The target is a peptidylprolyl isomerase, an enzyme that interconverts the cis and trans forms of peptide bonds preceding proline. The site is a largely aromatic pocket, built from strands and short helices and rimmed by loops bearing lysine, arginine and proline.

Target sequence: MGVTKTTHQEGSGAQPTAGQTVTIEYTGYLKDTSKPDNKGKQFDSSVGKSDFVVQIGVGKVIQGWDEGVTQMKVGEKATLDITADYGYGARGFPGAIPPNSDLIFDVHLKNVK

The binder is an antibody Fv, with its heavy chain (HC) and light chain (LC) each numbered sequentially.

Starting design: VH: QVQLQESGPGLVAPSQSLSITCTVSGFSYMFEVDNWVRQPPGKGLEWLGMIGNSGRVTYNSALKSRLSISKDNSKSQVFLKMNSLHTDDTARYYCARQEEGVRHYWGQGTTVTVSS VL: DIVLTQSPASLSASVGETVTITCRASGNIDSNLAWYQQKQGKSPQLLVYYASNLADGVPSRFSGSGSGTQYSLKINSLQPDDFGSYYCQHASIDTRTFGGGTKLEIK

Predicted structure:
């Protein structure tokens, strides 16, 4: 419940703890069980752009990321399957994420400081 | 509480370029979208473009050839540049941030007058 | 691109009256419509998102409705503080678009 991580490539580096700064490449999708890998419409991606740098585990990102990314190790590539209440909830993100949307993120944890 | 403040040149000559900086205080590293919106005197709101947390930029199609939006997350700043100014570009220019789905913050705006 | 046609462009009303402002989209926008209030000399403030949800702190005398291409903002029992301009806005992942605005003035 909340977030489920599926690892595609194991990491060998550090595992982030709350308060550390992570560097992440990601692609986010609306979850759609009628589509391959449950990946519906893509709403955001850092691929081909600057990596996302953020303090993790402290409520600066959605709860599914705070809990999912802190289970990863540097070098890991994983998919995070996030329920709406661990995402943007009943309010959504107008223009991008409808109310009560479950989310799928592909995540590559590149660094922890 | 997130606050946005625009800083711009005030008066600019036609054919020159406009540069405006939006400084965000109380910044959160949550997913966000930052918008530029302008309002000519006595007229309605016109969306200019936006930049997402990942750096993805989209523009008003009618103005795209003259606009550039960028950001520097380390300084909590978003930038608007507009080239080839005309007197019709006289307006109050706003930055606005959407965070956590429904949190919307607007700066107070900065007035830019394009005049010889 | 979606075009929003807002009507009326201006409206005079008395305190205590009920008014309705409409916003028509050039195509289906799936309730991805917001309403903003802008008082003279001030920045816009969000009133309604996703067609009918009130933003935090917005009085219940405001209500939004509609679907597809037709949307409305209703203001019951107008208060002096409600006079100003109102804008509908459509948002997608690629663009934002404002309606032309409605100026609500005291009669």
């Amino acid at each position: 419940m909340g977030v489920t991580k599926t690892t595609h490539q194991e990491g060998s580096g550090a595992q982030p703890t709350a308060g550390q700064t992570v560097t992440i490449e990601y692609t986010g999708y609306l979850k759609d069980t009628s589509k391959p890998d449950n990946k519906g419409k893509q709403f955001d991606s850092s691929v081909g752009k600057s990596d996302f740098v953020v303090q993790i585990g402290v409520g600066k990102v959605i709860q599914g990321w705070d809990e999912g990314v802190t289970q990863m190790k540097v070098g890991e590539k994983a998919t995070l399957d996030i329920t709406a209440d661990y995402g943007y909830g009943a309010r959504g993100f107008p223009g991008a994420i409808p109310p009560n949307s479950d989310l799928i993120f592909d995540v590559h944890l590149k660094n922890v400081k | 509480q997130v606050q946005l403040q625009e800083s711009g040149p005030g008066l600019v000559a036609p054919s020159q370029s406009l540069s405006i900086t939006c400084t965000v205080s109380g910044f959160s590293y949550m997913f966000e979208v930052d918008n530029w919106v302008r309002q000519p005197p006595g007229k309605g709101l016109e969306w200019l473009g936006m930049i997402g947390n990942s750096g993805r930029v989209t523009y008003n199609s009618a103005l795209k050839s003259r606009l550039s939006i960028s950001k520097d997350n380390s300084k909590s700043q978003v930038f608007l540049k507009m080239n080839s100014l005309h007197t019709d570009d006289t307006a109050r220019y706003y930055c606005a941030r959407q965070e956590e789905g429904v949190r919307h913050y607007w700066g107070q705006g900065t007035t830019v007058t394009v005049s010889s | 691109d979606i075009v929003l046609t807002q009507s009326p462009a201006s409206l005079s009303a008395s305190v205590g009256e009920t008014v309705t402002i409409t916003c028509r989209a050039s195509g289906n926008i799936d309730s991805n419509l917001a309403w903003y209030q802008q008082k003279q000399g001030k920045s816009p403030q969000l009133l309604v998102y996703y067609a009918s949800n009130l933003a935090d702190g917005v009085p219940s005398r405001f209500s939004g409705s509609g679907s597809g291409t037709q949307y409305s903002l209703k203001i019951n029992s107008l208060q002096p503080d409600d006079f100003g301009s109102y804008y509908c806005q459509h948002a997608s992942i690629d663009t934002r678009t404002f309606g032309g605005g409605t100026k609500l003035e005291i009669k």

Residues marked HC or LC belong to the binder, and all others to the target. At the start, HC Phe31 sits among Tyr26, Trp65, Tyr88 and Phe105, while CDR-H3 and the LC meet the loop from Arg91 to Pro99. Each round alters the parent, the best design so far. All structures and binding effects here are computed, and none is measured.

## Round 1

What happens with HC tyrosine 29 to glutamine, HC glycine 101 to tryptophan and LC serine 92 to valine? Predicted binding is weaker, and the parent stays. HC Tyr29 lies against Lys60 in the parent, while HC Gly101 and LC Ser92 graze the Arg91 loop. The variant has no reliable pose, so crowding by tryptophan is only a guess.

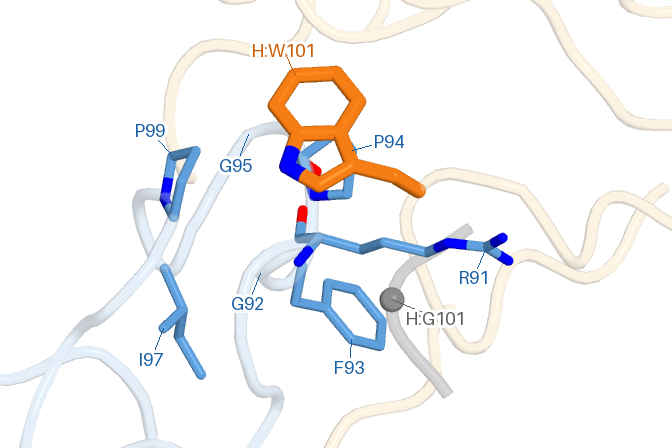
HC glycine 101 to tryptophan near Arg91, Phe93 and Pro94, overlaid on the parent's pose, with the old side chain gray, the new orange and target residues blue. Each close-up shows one of several predicted models, with close polar atoms joined by dashes; the discussion ignores those that don't recur across predictions.

## Round 2

How do HC tyrosine 29 to leucine, HC methionine 30 to leucine and LC alanine 91 to threonine fare? The calculation strongly disfavors them. In the parent, both HC residues touch Lys60, HC Met30 also through a backbone hydrogen bond, and LC Ala91 brushes Gly95. The variant cannot be placed with confidence, leaving the cause open.

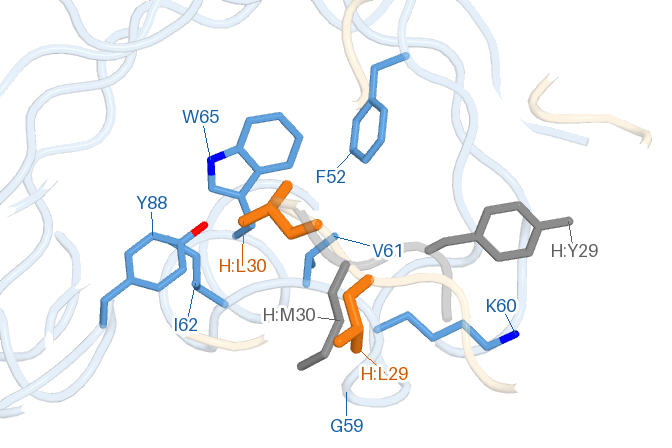
HC methionine 30 and tyrosine 29, each to leucine, near Lys60 and Val61, overlaid on the parent's pose.

## Round 3

What about HC phenylalanine 31 to tyrosine, HC valine 33 to glycine and HC glycine 101 to aspartate? The trio ranks far worse, with an uncertain pose. It may bury a hydroxyl in the pocket, and it removes the HC Val33 side chain from Phe93 and adds charge nearby. Any of these could contribute.

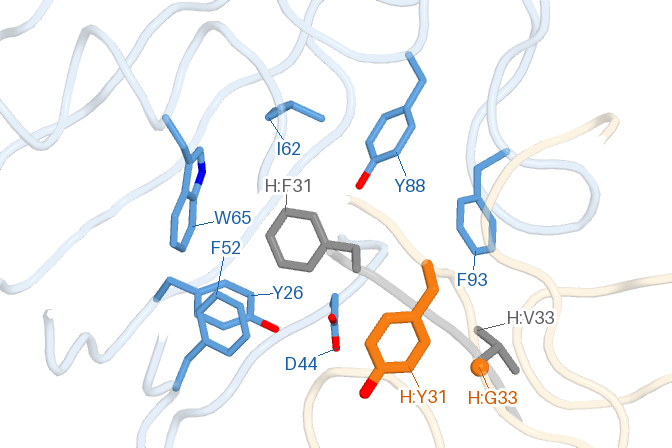
HC phenylalanine 31 to tyrosine and valine 33 to glycine near Tyr26, Trp65 and Phe93, overlaid on the parent's pose.

## Round 4

Does the framework substitution LC tyrosine 49 to threonine matter? Predicted binding is about the same, and the parent stays. Tyrosine covers Arg91 and Pro94, while threonine reaches only Pro94. HC Met30 also loses its backbone bond to Lys60, so neither lost contact seems essential.

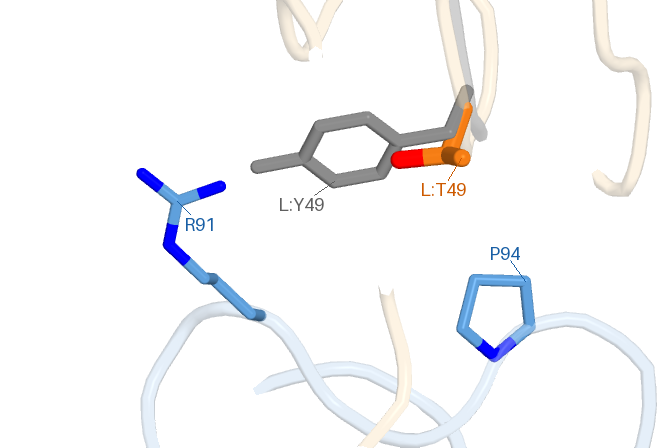
LC tyrosine 49 to threonine, with Arg91 and Pro94.

## Round 5

What follows from HC serine 28 to aspartate, HC methionine 30 to leucine and HC glutamine 98 to leucine? They come out far behind in the prediction. HC Ser28 only skims Lys60, but HC Gln98 rests on Phe93 and hydrogen bonds to the Pro94 backbone, a bond leucine's side chain cannot make. Without a dependable pose, that explanation is tentative.

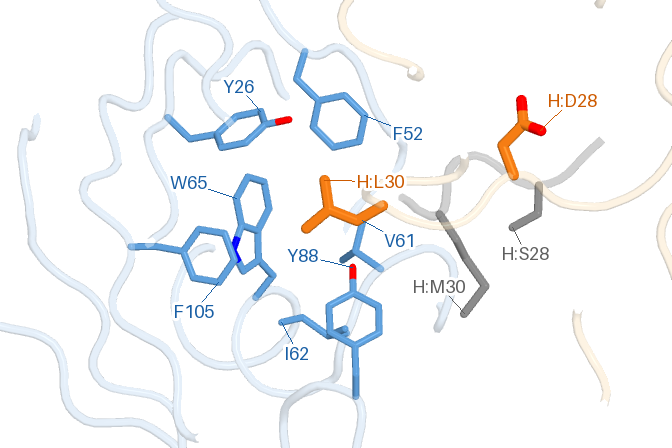
HC methionine 30 to leucine and serine 28 to aspartate, with Phe52, Val61 and Trp65.

## Round 6

How does the design respond to HC methionine 30 to leucine, HC phenylalanine 31 to leucine and LC tyrosine 50 to tryptophan? It ranks far better and becomes the parent.

CDR-H1 settles differently. HC residue 30 leaves Lys60 and Val61 for Tyr26, Phe52, Trp65 and Phe105, largely the space HC Phe31 held. HC Leu31 keeps Tyr88 and now meets Phe43, Asp44, Phe93 and Ile97. LC Trp50 extends tyrosine's contact with Pro99 to Pro94, Ile97 and Pro98, and hydrogen bonds to the Arg91 backbone. HC Glu100 also gains packing and a hydrogen bond with Tyr88.

Two leucines plausibly fill the greasy pocket better than one ring, and a broad indole suits prolines. No single substitution can take the credit, and HC Leu30 also appears in two disfavored variants.

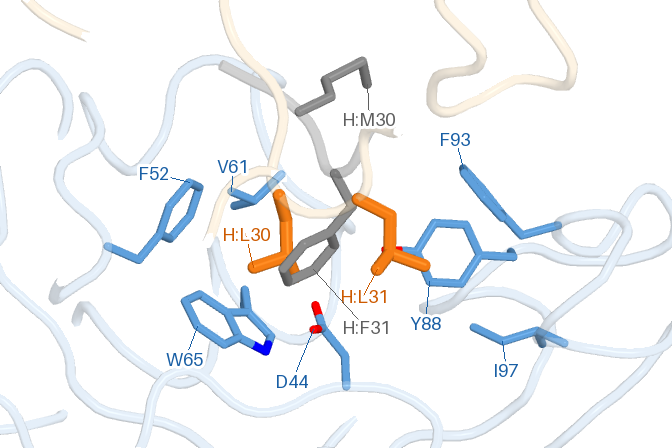
HC methionine 30 and phenylalanine 31, each to leucine, among Phe52, Trp65, Tyr88 and Phe93.

## Round 7

What does LC asparagine 32 to aspartate do? It is predicted to impair binding and is dropped. A faint touch on Gly95 disappears, as do the HC Glu100 contacts with Tyr88 and the HC Arg56 contact with Lys49. New contacts with Ile62 and Asp44 apparently do not compensate. Negative charge may be unwelcome beside this uncharged stretch of loop.

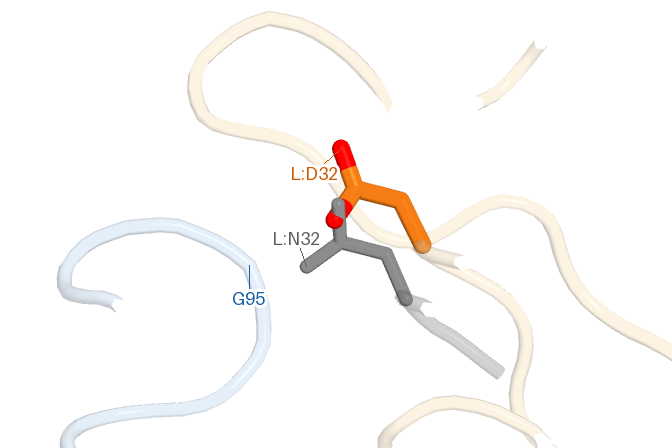
LC asparagine 32 to aspartate, with Gly95.

## Round 8

And HC glutamine 98 to phenylalanine? Predicted binding is much weaker, and no trustworthy pose emerges. A ring might still lie against Phe93, but it cannot replace glutamine's hydrogen bond to the Pro94 backbone. Together with the leucine in round 5, this suggests the position needs a polar side chain.

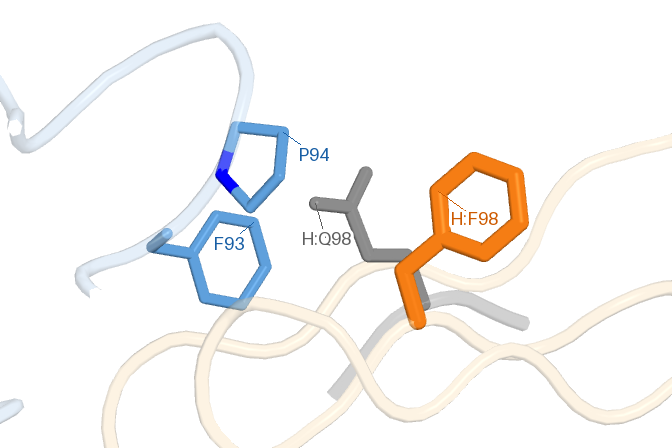
HC glutamine 98 to phenylalanine, with Phe93 and Pro94.

## Round 9

Where do HC tyrosine 29 to aspartate, HC leucine 30 to glutamate and HC arginine 56 to proline lead? The variant ranks far worse. HC Asp29 adds a salt bridge to Lys60, and HC Pro56 still touches Lys49. HC Glu30, however, abandons the pocket for Lys60, and HC Glu100 loses Tyr88. Burying a carboxylate is costly, so the vacated pocket is a likely cause, though not an isolated one.

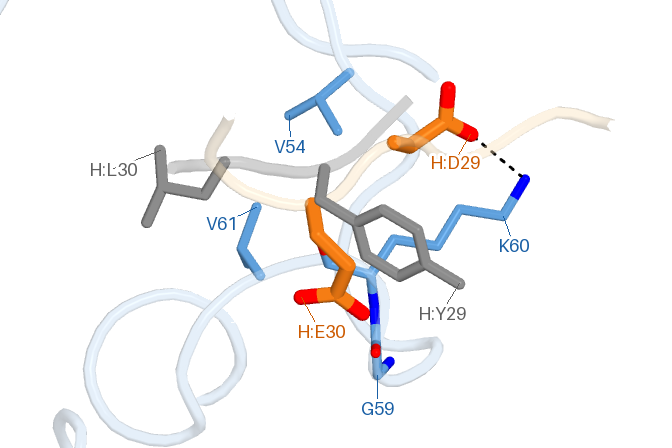
HC leucine 30 to glutamate and tyrosine 29 to aspartate near Lys60 and Val61, with the parent overlaid on the new pose.

## Round 10

What is the effect of HC serine 54 to proline? It is heavily disfavored by the calculation. Both residues contact Ser46 and Lys49, but neighboring HC Asn53 loses Phe52. Proline restricts the backbone and lacks an amide hydrogen, so it may distort CDR-H2.

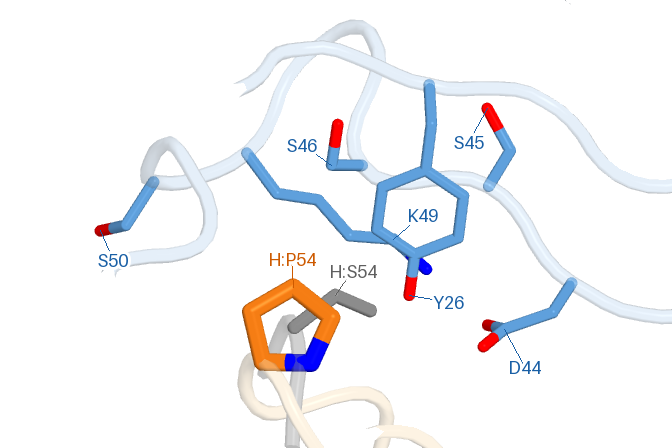
HC serine 54 to proline, with Asp44, Ser46 and Lys49.

## Round 11

How does HC glutamate 32 to methionine compare? It comes out ahead in the prediction and is carried forward. Either side chain only grazes Phe93, so the contacts do not explain the gain. Removing a charge next to the pocket-filling leucines may help.

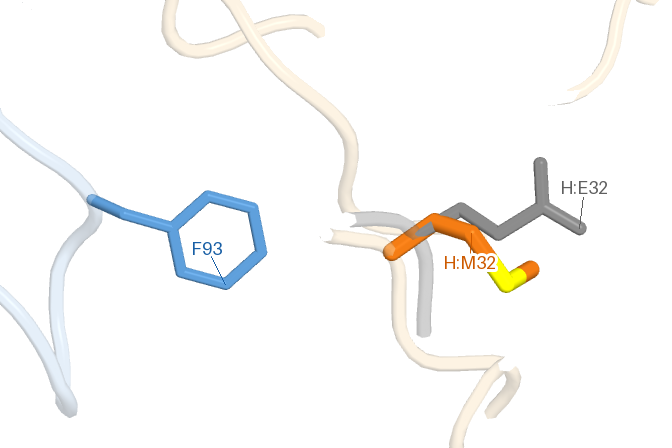
HC glutamate 32 to methionine, with Phe93.

## Round 12

What comes of HC glycine 101 to threonine, LC asparagine 32 to histidine and LC aspartate 56 to glutamate? They are predicted to impair binding greatly. Glycine's backbone bond to Arg91 gives way to threonine bonds with the backbone of Arg91, Gly92 and Phe93, and LC His32 presses on Gly95. Yet the LC Asp56 salt bridge to Arg91 and the HC Gln98 bond to Pro94 vanish, and HC Arg56 nears the like-charged Lys49. The new contacts seem not to repay these costs.

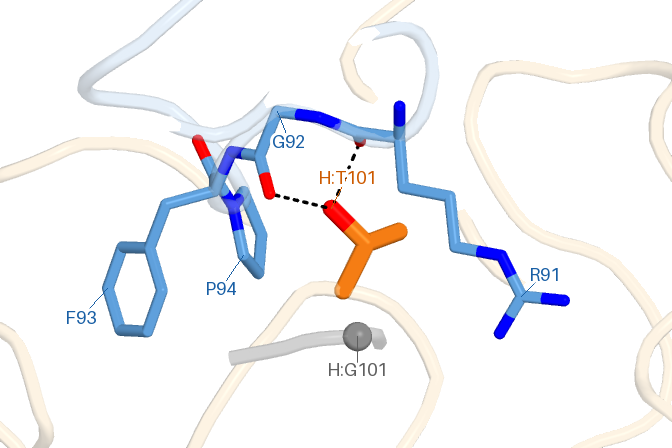
HC glycine 101 to threonine beside Arg91 through Pro94, with the parent overlaid on the new pose.

## Round 13

What about LC asparagine 32 to glutamine alone? It ranks far worse. Asparagine brushes Pro94 and Gly95, and glutamine only Gly95. LC Tyr49 loses its packing on Arg91, and LC Trp50 its hydrogen bond there. As with aspartate, contacts elsewhere suffer, suggesting that asparagine helps position its neighbors.

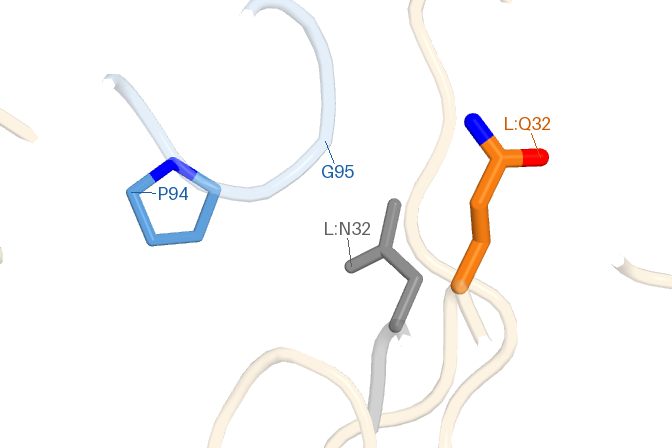
LC asparagine 32 to glutamine, with Pro94 and Gly95.

## Round 14

How does HC leucine 31 to tryptophan fare? Predicted binding is much weaker. Tryptophan keeps Phe43, Asp44 and Phe93, adds Ala96 and hydrogen bonds to Asp44, but gives up Tyr88 and Ile97. CDR-H3 also loses contacts with Tyr88 and Arg91. The indole is probably too bulky to sit where leucine does.

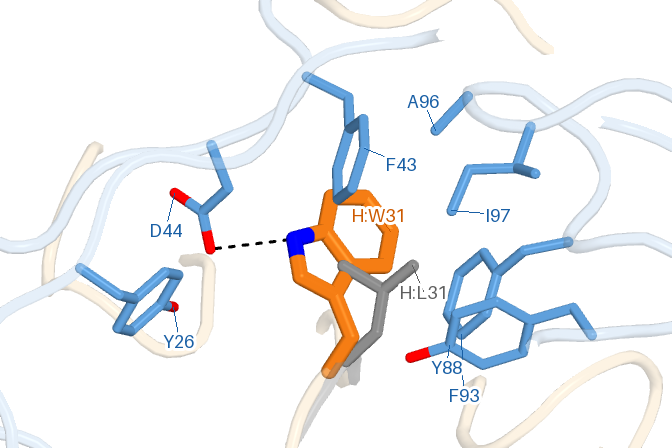
HC leucine 31 to tryptophan, among Phe43, Asp44, Tyr88 and Phe93.

## Round 15

What happens with HC glutamate 100 to phenylalanine? The variant falls far behind in the prediction. Glutamate packs and hydrogen bonds with Tyr88, whereas the ring lies against Ile62, and HC Gly101 loses its bond to Arg91. A polar partner appears to suit the Tyr88 hydroxyl better.

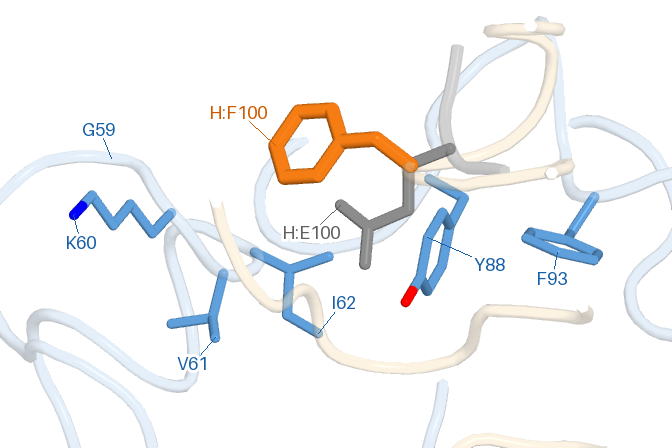
HC glutamate 100 to phenylalanine, with Ile62 and Tyr88.

## Round 16

Does HC serine 54 to arginine change anything? It ranks about level with the parent, which stays. Serine's contact with Ser46 and bonds to the Ser45 and Ser50 backbone become glancing contacts along the rim. HC Asn53 loses Phe52, as it does with proline, so backbone restriction is the likelier explanation for round 10.

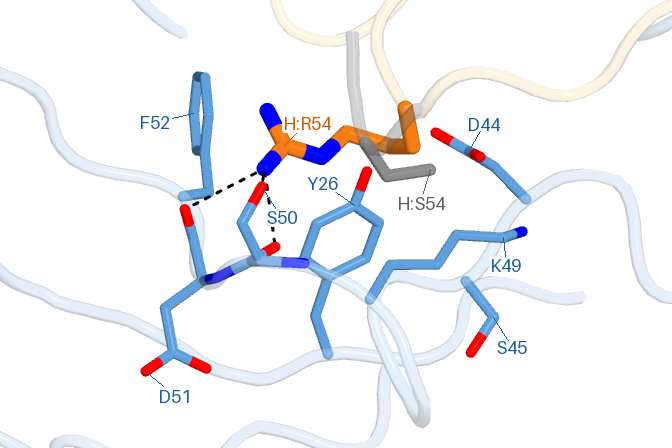
HC serine 54 to arginine, with Asp44, Ser45, Lys49 and Ser50.

## Round 17

What does HC glycine 52 to tryptophan bring? It is favored by the calculation and joins the parent. Glycine has no lasting contact, whereas tryptophan packs against Phe93. HC Ser54 trades Ser46 and Ser50 for a hydrogen bond to Asp44, and HC Asn53 leaves Phe52. Covering more of the Phe93 ring plausibly outweighs those losses.

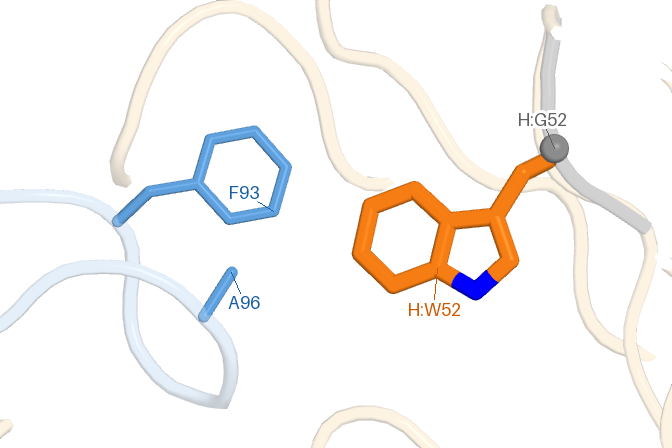
HC glycine 52 to tryptophan, with Phe93 and Ala96.

## Round 18

And LC serine 92 to threonine? Predicted binding is essentially unchanged, so serine stays. Both residues just reach Gly95, and the extra methyl group finds no new partner.

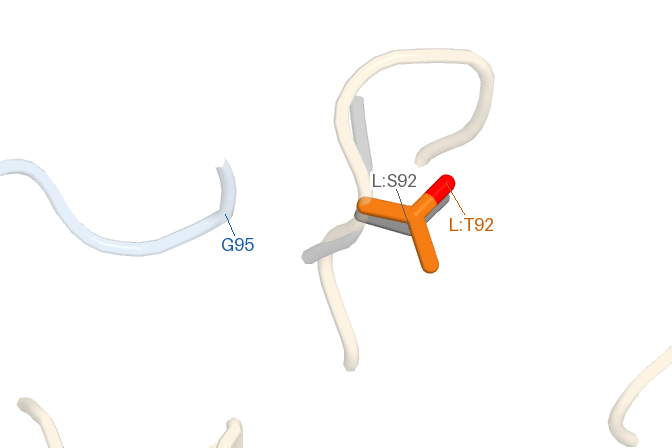
LC serine 92 to threonine, with Gly95.

## What the target wants

The best design is the one from round 17, carrying HC Leu30, HC Leu31, HC Met32, HC Trp52 and LC Trp50. It ranks far better than the start, and its predicted interface is confident.

Final design: VH: QVQLQESGPGLVAPSQSLSITCTVSGFSYLLMVDNWVRQPPGKGLEWLGMIWNSGRVTYNSALKSRLSISKDNSKSQVFLKMNSLHTDDTARYYCARQEEGVRHYWGQGTTVTVSS VL: DIVLTQSPASLSASVGETVTITCRASGNIDSNLAWYQQKQGKSPQLLVYWASNLADGVPSRFSGSGSGTQYSLKINSLQPDDFGSYYCQHASIDTRTFGGGTKLEIK

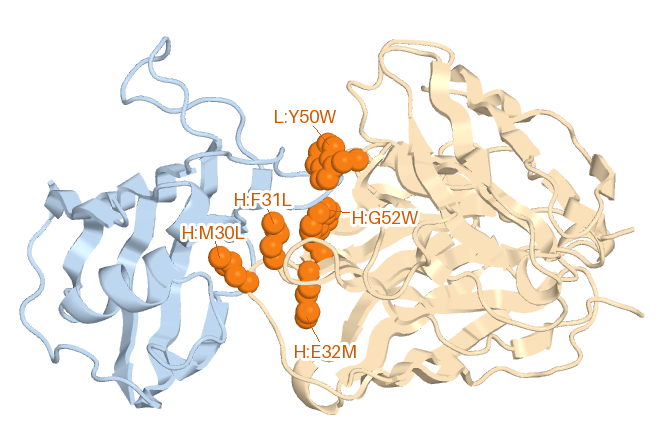
The final complex, with the target pale blue, the binder pale orange and side chains that differ from the start as orange spheres.

The predictions favor medium-sized nonpolar side chains at HC 30 and 31 to fill the aromatic pocket, and neutral methionine over glutamate at HC 32. Around the Arg91 loop they favor broad rings, with HC Trp52 joining HC Val33 on Phe93 and LC Trp50 covering the prolines. The two leucines and LC Trp50 are supported as a set.

Polar anchors complete the modelled interface: HC Gln98 bonds to the Pro94 backbone, and LC Asp56 pairs with Arg91. The predictions also favor keeping LC Asn32 and HC Glu100, although neither is among the final model's main contacts. LC 49 and LC 92 tolerate threonine, and HC 54 tolerates arginine.

The calculation argues against tryptophan at HC 31, proline at HC 54, phenylalanine at HC 98 or 100 and, less directly, charge at HC 30. An added salt bridge or hydrogen bond brings no predicted gain in variants that also give up pocket packing or existing anchors.